Researcher: The binder covers a largely helical surface, where hydrophobic side chains lie among polar and charged ones, on a putative PIN family toxin from Capnocytophaga.

The target sequence is: MKKIIIDTNIWISAFLKTPYDIFNLITNNNLKVFACKELRNEIKEVMSRKKFEKFFSKEDIDNALILFDNLTETVDLQTCFLGCPDVNDDYLFALAKQTGSVFLITGDKILLNFKTDFVYTISLTDFKNILPLLSINYEK

The starting 67-residue minibinder is: SEAAAKMRRELLPLANLSIRRLERAFPGDPRAQRDVRRFRRVSRKIRAGSEAALQEMKDAFEDAFGN

Structure prediction before any mutation:
């Protein structure tokens, strides 16, 4: 089972477009998706912004967070990470280190170019391209 | 069972979100309206406790959004 983290903007894009796609990605590929309070709070905050007001009612946000909570395993961050170009992204790397997550899925080009020795940042498109290789280890 | 309970907690909010996206993105489209009616019908069965409806909902999603 591959341990991964999915960043805020990937979740928001899924909820705007086809929520089934992220549900299917997680449930059909033997993935363990980790989360934390900081990630959940960022998702809720972004979905509540005025520019998304016509796309997300309060009820839509509630449903999205229920789905997020059931698709992820939430942990309490016990450690810090320092070193991201944007300090607001440090918590994602702390989460990856604490959980042993091997992929951090992001569309942020700055994070895609930021290298560490413990987690591989990857676009959603590129992650989907490697899934057939990962799925050969999928338990039935 | 615990697996069925988890699946209900996932499929019901997923259906609600999918209904809202279809109604907003494709107002008046007969195919989208058919899919919305199906999601609503199966959601009612799930809320009423039907475990068979869980697979029926998965089939509905595959028919509407599957590749």
């Amino acid at each position: 089972m591959k341990k991964i983290i999915i960043d805020t903007n990937i979740w928001i894009s899924a909820f705007l477009k086809t929520p089934y796609d992220i549900f299917n990605l997680i449930t059909n590929n033997n993935l363990k998706v980790f989360a934390c309070k900081e990630l959940r709070n960022e998702i809720k905050e972004v979905m509540s912004r005025k520019k998304f007001e016509k796309f997300f009612s309060k009820e839509d946000i509630d449903n999205a967070l229920i789905l997020f909570d059931n698709l992820t395993e939430t942990v309490d961050l016990q450690t810090c990470f320092l070193g991201c170009p944007d300090v607001n992204d440090d918590y994602l790397f702390a989460l990856a280190k604490q959980t042993g997550s091997v992929f951090l899925i992001t569309g942020d080009k700055i994070l895609l170019n930021f290298k560490t020795d413990f987690v591989y940042t990857i676009s959603l498109t590129d992650f989907k391209n490697i899934l057939p290789l990962l799925s050969i280890n999928y338990e039935k | 069972s615990e697996a069925a309970a988890k699946m209900r907690r996932e499929l019901l909010p997923l259906a609600n979100l999918s209904i809202r996206r279809l109604e907003r993105a494709f107002p008046g489209d007969p195919r989208a309206q058919r899919d919305v009616r199906r999601f609503r019908r199966v959601s009612r069965k799930i809320r009423a406790g039907s475990e068979a409806a869980l697979q029926e909902m998965k089939d509905a999603f595959e028919d509407a959004f599957g590749n």

How do they meet?

Modeller: Every structure and outcome here comes from prediction, with no binding measurements behind it. The binder's first helix lays Leu14 against target Pro19, Tyr20, Phe23 and Leu67, with binder Glu10 and Leu17 on either side. Its third helix also covers target Tyr20. Each variant is built on, and compared with, the incumbent, the best design so far.

Researcher: What do E10W and L17I do together?

Modeller: This variant is expected to be a much weaker binder. Originally, Glu10 touches target Phe23 and Asn70, while Leu17 lies against target residues including Phe15, Pro19 and Ala64. The variant cannot be placed reliably, so contacts offer no explanation, and neither mutation can be singled out.

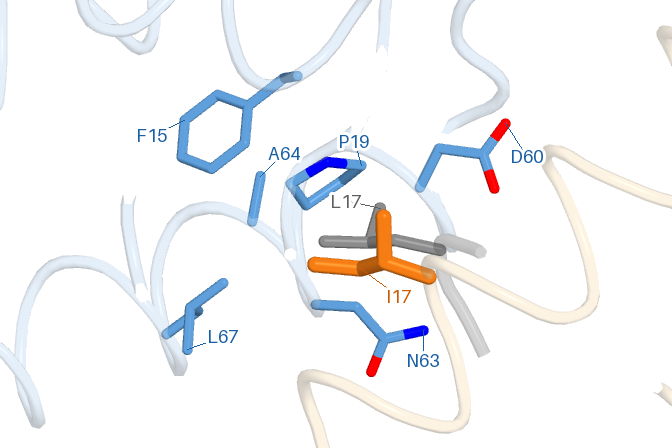
L17I near target Phe15, Pro19 and Ala64, with the old side chain gray, the new one orange and target residues blue. The close-ups each come from a single predicted structure, whose polar contacts are dashed; the text counts only contacts that most of the models share.

Researcher: And E62G, in the third helix?

Modeller: A weaker binder is expected. Glu62 hydrogen-bonds to target Tyr20 and rests against it, whereas glycine hardly reaches it. Glycine's tendency to destabilize helices may also matter.

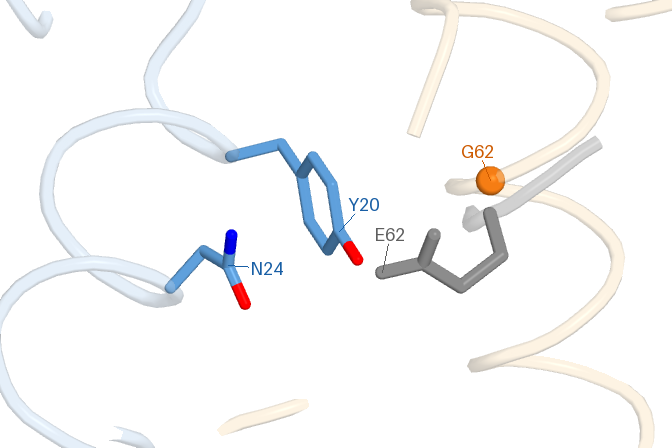
E62G beside target Tyr20 and Asn24.

Researcher: What about L14E, in the first helix?

Modeller: Predicted binding is far weaker. Leu14 sits among target Pro19, Tyr20, Phe23 and Leu67, and with glutamate no dependable arrangement emerges. Burying a charge in that hydrophobic patch is probably costly.

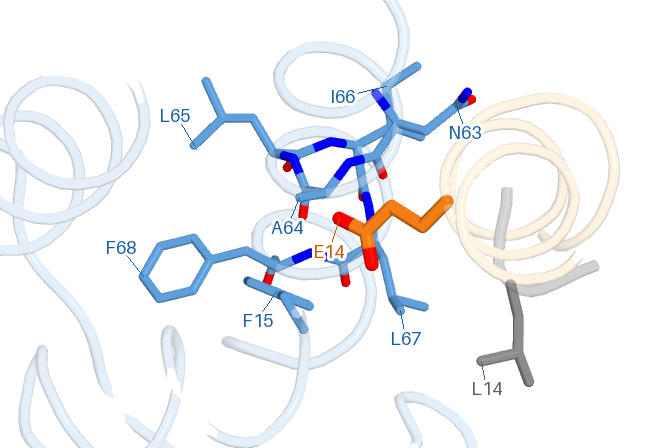
L14E overlaid on the earlier design's pose, with target Phe15, Ala64 and Leu67.

Researcher: How does E10D with R21K fare?

Modeller: The pair is expected to make a much weaker binder. The shorter Asp10 keeps target Phe23 but loses Asn70. Farther along the first helix, Lys21 trades arginine's contact with target Leu16 for Lys17, hydrogen-bonding to its backbone. Reduced reach at position 10 could be responsible, but the mutations are not separated.

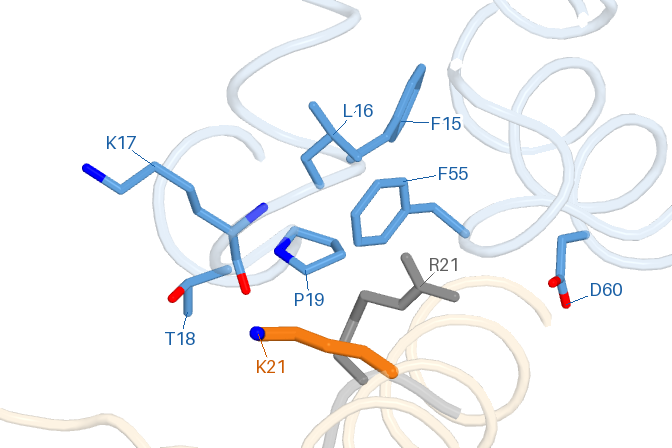
R21K alongside target Leu16 and Lys17.

Researcher: And E10L with R20K?

Modeller: Again the expectation is a far weaker binder, so the starting design remains the incumbent. Leu10 adds target Leu71 to the existing contacts. Lys20, also in the first helix, shifts a salt bridge from target Asp60 to Glu59, and binder Lys6 loses its hydrogen bond to the backbone of target Asn70. These polar changes may outweigh the added packing, though neither mutation is isolated.

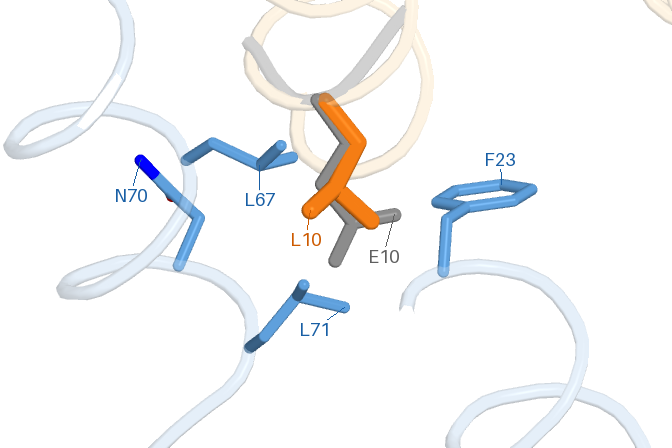
E10L among target Phe23, Leu67, Asn70 and Leu71.

Researcher: What happens with F61L, in the third helix?

Modeller: It is expected to be a stronger binder and becomes the incumbent. Both side chains lean on target Tyr20, so the contacts do not explain the gain. The smaller leucine may fit the ring more comfortably.

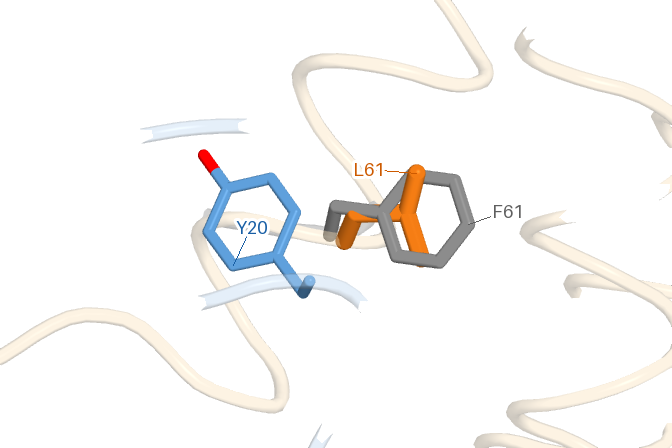
F61L next to target Tyr20.

Researcher: Suppose L14I and R21F are added.

Modeller: Expected binding strengthens, and both are carried forward. Ile14 keeps leucine's hydrophobic partners. Phe21 stays against target Lys17, giving up the hydrogen bonds that Arg21 makes to the backbone of target Leu16 and Lys17 in the F61L design. Elsewhere, binder Ser18 gains a hydrogen bond to target Thr18. Isoleucine's branching may suit the patch, but the credit belongs to the pair.

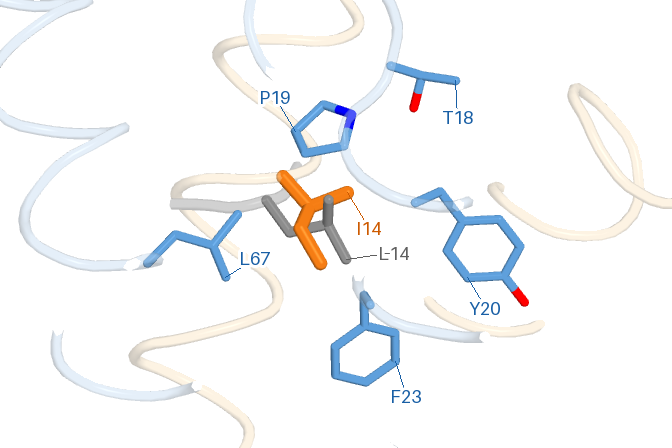
L14I amid target Pro19, Tyr20, Phe23 and Leu67.

Researcher: What does I14M do?

Modeller: The variant is expected to bind more weakly. Methionine retains target Pro19, Tyr20 and Phe23 but misses Leu67, and binder Leu11 comes away from target Phe23. A flexible, unbranched chain seems to fill this space less well.

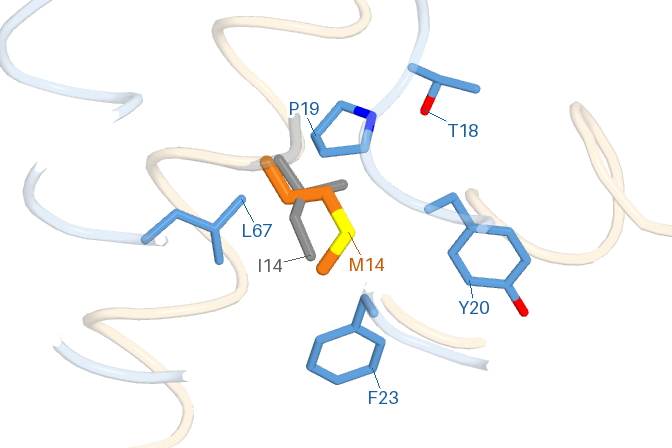
I14M with target Pro19, Tyr20, Phe23 and Leu67.

Researcher: And R9A, in the first helix?

Modeller: Predicted binding is about the same, and Arg9 stays. Alanine gives up a hydrogen bond to target Asn70 and only grazes that residue and Ile66, suggesting that the bond contributes little.

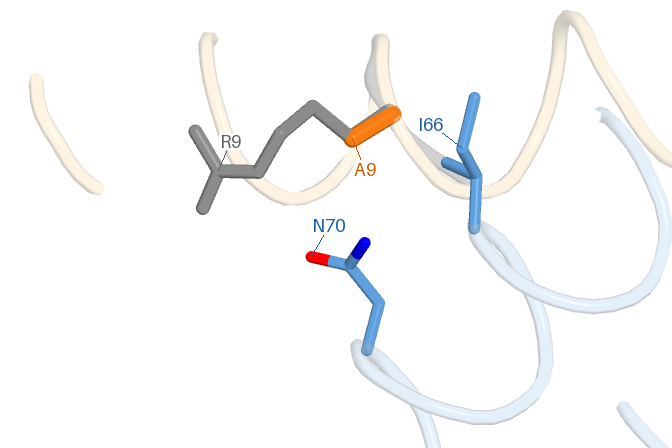
R9A near target Ile66 and Asn70.

Researcher: How about I14F?

Modeller: That is expected to be a much weaker binder. Like methionine, phenylalanine keeps the other partners but loses target Leu67, while binder Leu11 again loses target Phe23. Contacts appear elsewhere, but the bulky ring probably keeps the helix from seating properly.

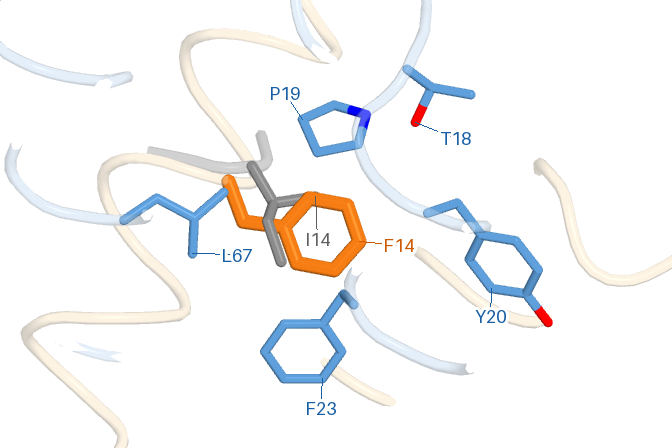
I14F among target Pro19, Tyr20, Phe23 and Leu67.

Researcher: What comes of M7Q, early in the first helix?

Modeller: Little change in binding is expected, and the incumbent stands. Met7 only brushes target Phe23, and glutamine makes no lasting contact, so there is apparently little to lose.

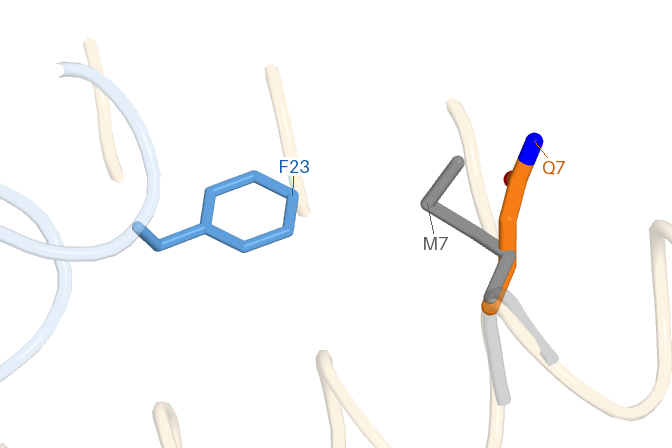
M7Q beside target Phe23.

Researcher: And E10I?

Modeller: A stronger binder is expected, making this the new incumbent. Isoleucine keeps glutamate's contacts with target Phe23, Leu67 and Asn70 and adds Leu71. This mostly hydrophobic surface plausibly prefers a nonpolar partner. Leucine also reaches Leu71 in the E10L variant, so that poor result may reflect R20K or leucine's different shape. Binder Lys6 loses its hydrogen bond here too, which argues against that loss as the cause.

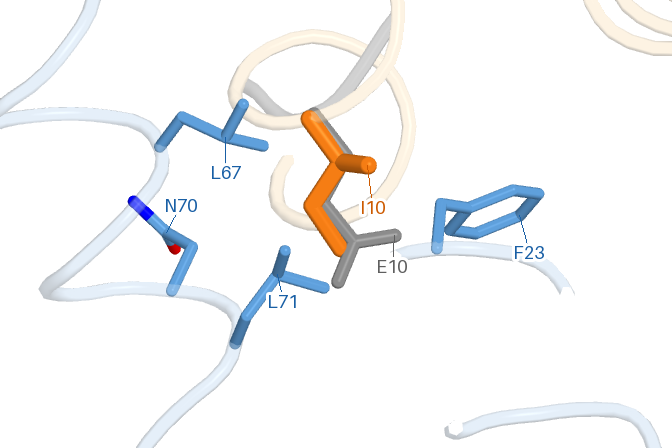
E10I with target Phe23, Leu67, Asn70 and Leu71.

Researcher: Where does E62Y leave things?

Modeller: Expected binding is roughly level, so Glu62 remains. Tyrosine loses the hydrogen bond to target Tyr20 and scarcely meets it. Since glycine loses the same interactions, its penalty more likely comes from helix destabilization.

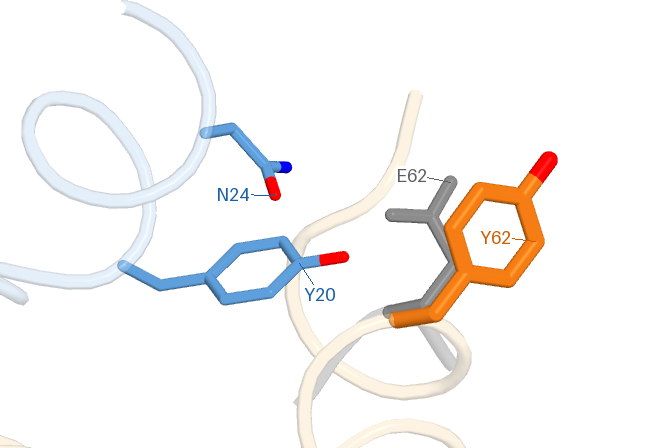
E62Y near target Tyr20 and Asn24.

Researcher: What about L17M?

Modeller: It is expected to be a weaker binder. Methionine keeps target Pro19 and Ala64 and exchanges Asp60 for Phe15, while binder Glu62 loses its packing against target Tyr20. Leucine's compact shape may fit better, though the contacts do not settle it.

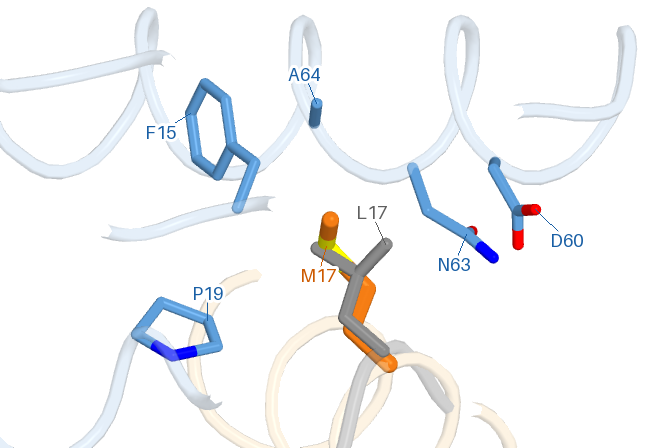
L17M amid target Phe15, Pro19, Asp60 and Ala64.

Researcher: And F21R, which restores the original residue?

Modeller: The prediction is neither stronger nor weaker binding, and Phe21 stays. Arginine still lies against target Lys17 and adds a hydrogen bond to its backbone, while binder Ser18 loses its bond to target Thr18. This hints that L14I drives the earlier paired gain, although the background now includes Ile10.

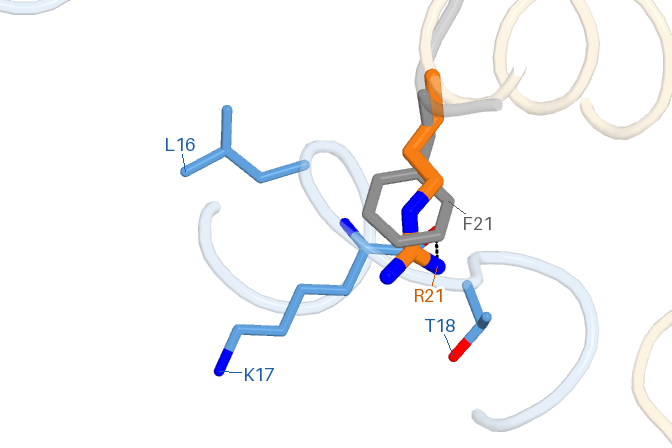
F21R alongside target Leu16, Lys17 and Thr18.

Researcher: What does F21I give?

Modeller: A comparable binder is expected, leaving the incumbent unchanged. Isoleucine touches target Leu16 and Pro19 as well as Lys17, but binder Ser18 again loses its hydrogen bond. Broader contact at this position brings no evident benefit.

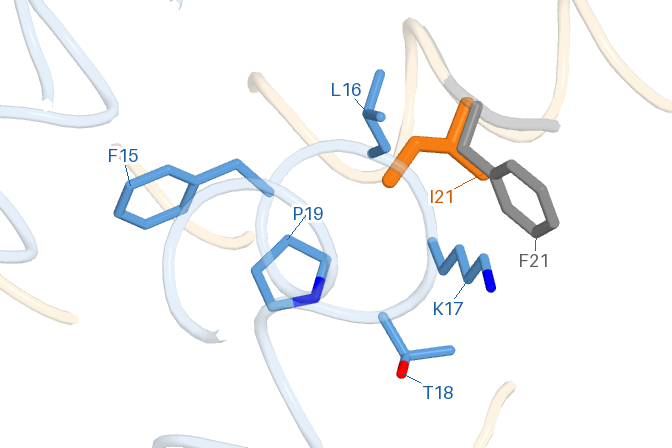
F21I beside target Leu16, Lys17 and Pro19.

Researcher: Which design comes out best overall?

Modeller: The one carrying E10I, L14I, R21F and F61L. It is expected to be a much stronger binder than the start, and its interface is predicted with confidence.

Its sequence is: SEAAAKMRRILLPIANLSIRFLERAFPGDPRAQRDVRRFRRVSRKIRAGSEAALQEMKDALEDAFGN

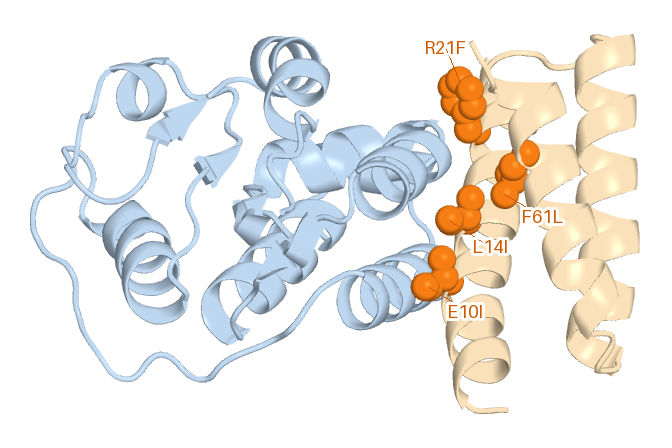
The final complex, with the target pale blue, the binder pale orange and the side chains changed by E10I, L14I, R21F and F61L as orange spheres.

Researcher: So what does this target want from a binder?

Modeller: The predictions favor branched aliphatic side chains along the binder's first helix: Ile10 against target Phe23, Leu67 and Leu71, Ile14 among target Pro19, Tyr20, Phe23 and Leu67, and Leu17 over target Pro19 and Ala64. On the third helix, they prefer leucine to phenylalanine at position 61, facing target Tyr20. The salt bridge from binder Arg20 to target Asp60 looks worth keeping, although no variant tests it alone.

Binder positions 7, 9 and 21 tolerate the single substitutions tried, and position 62 accepts tyrosine. The predictions disfavor glycine at 62, methionine at 14 or 17, and especially glutamate or phenylalanine at 14, where both shape and hydrophobicity appear to matter.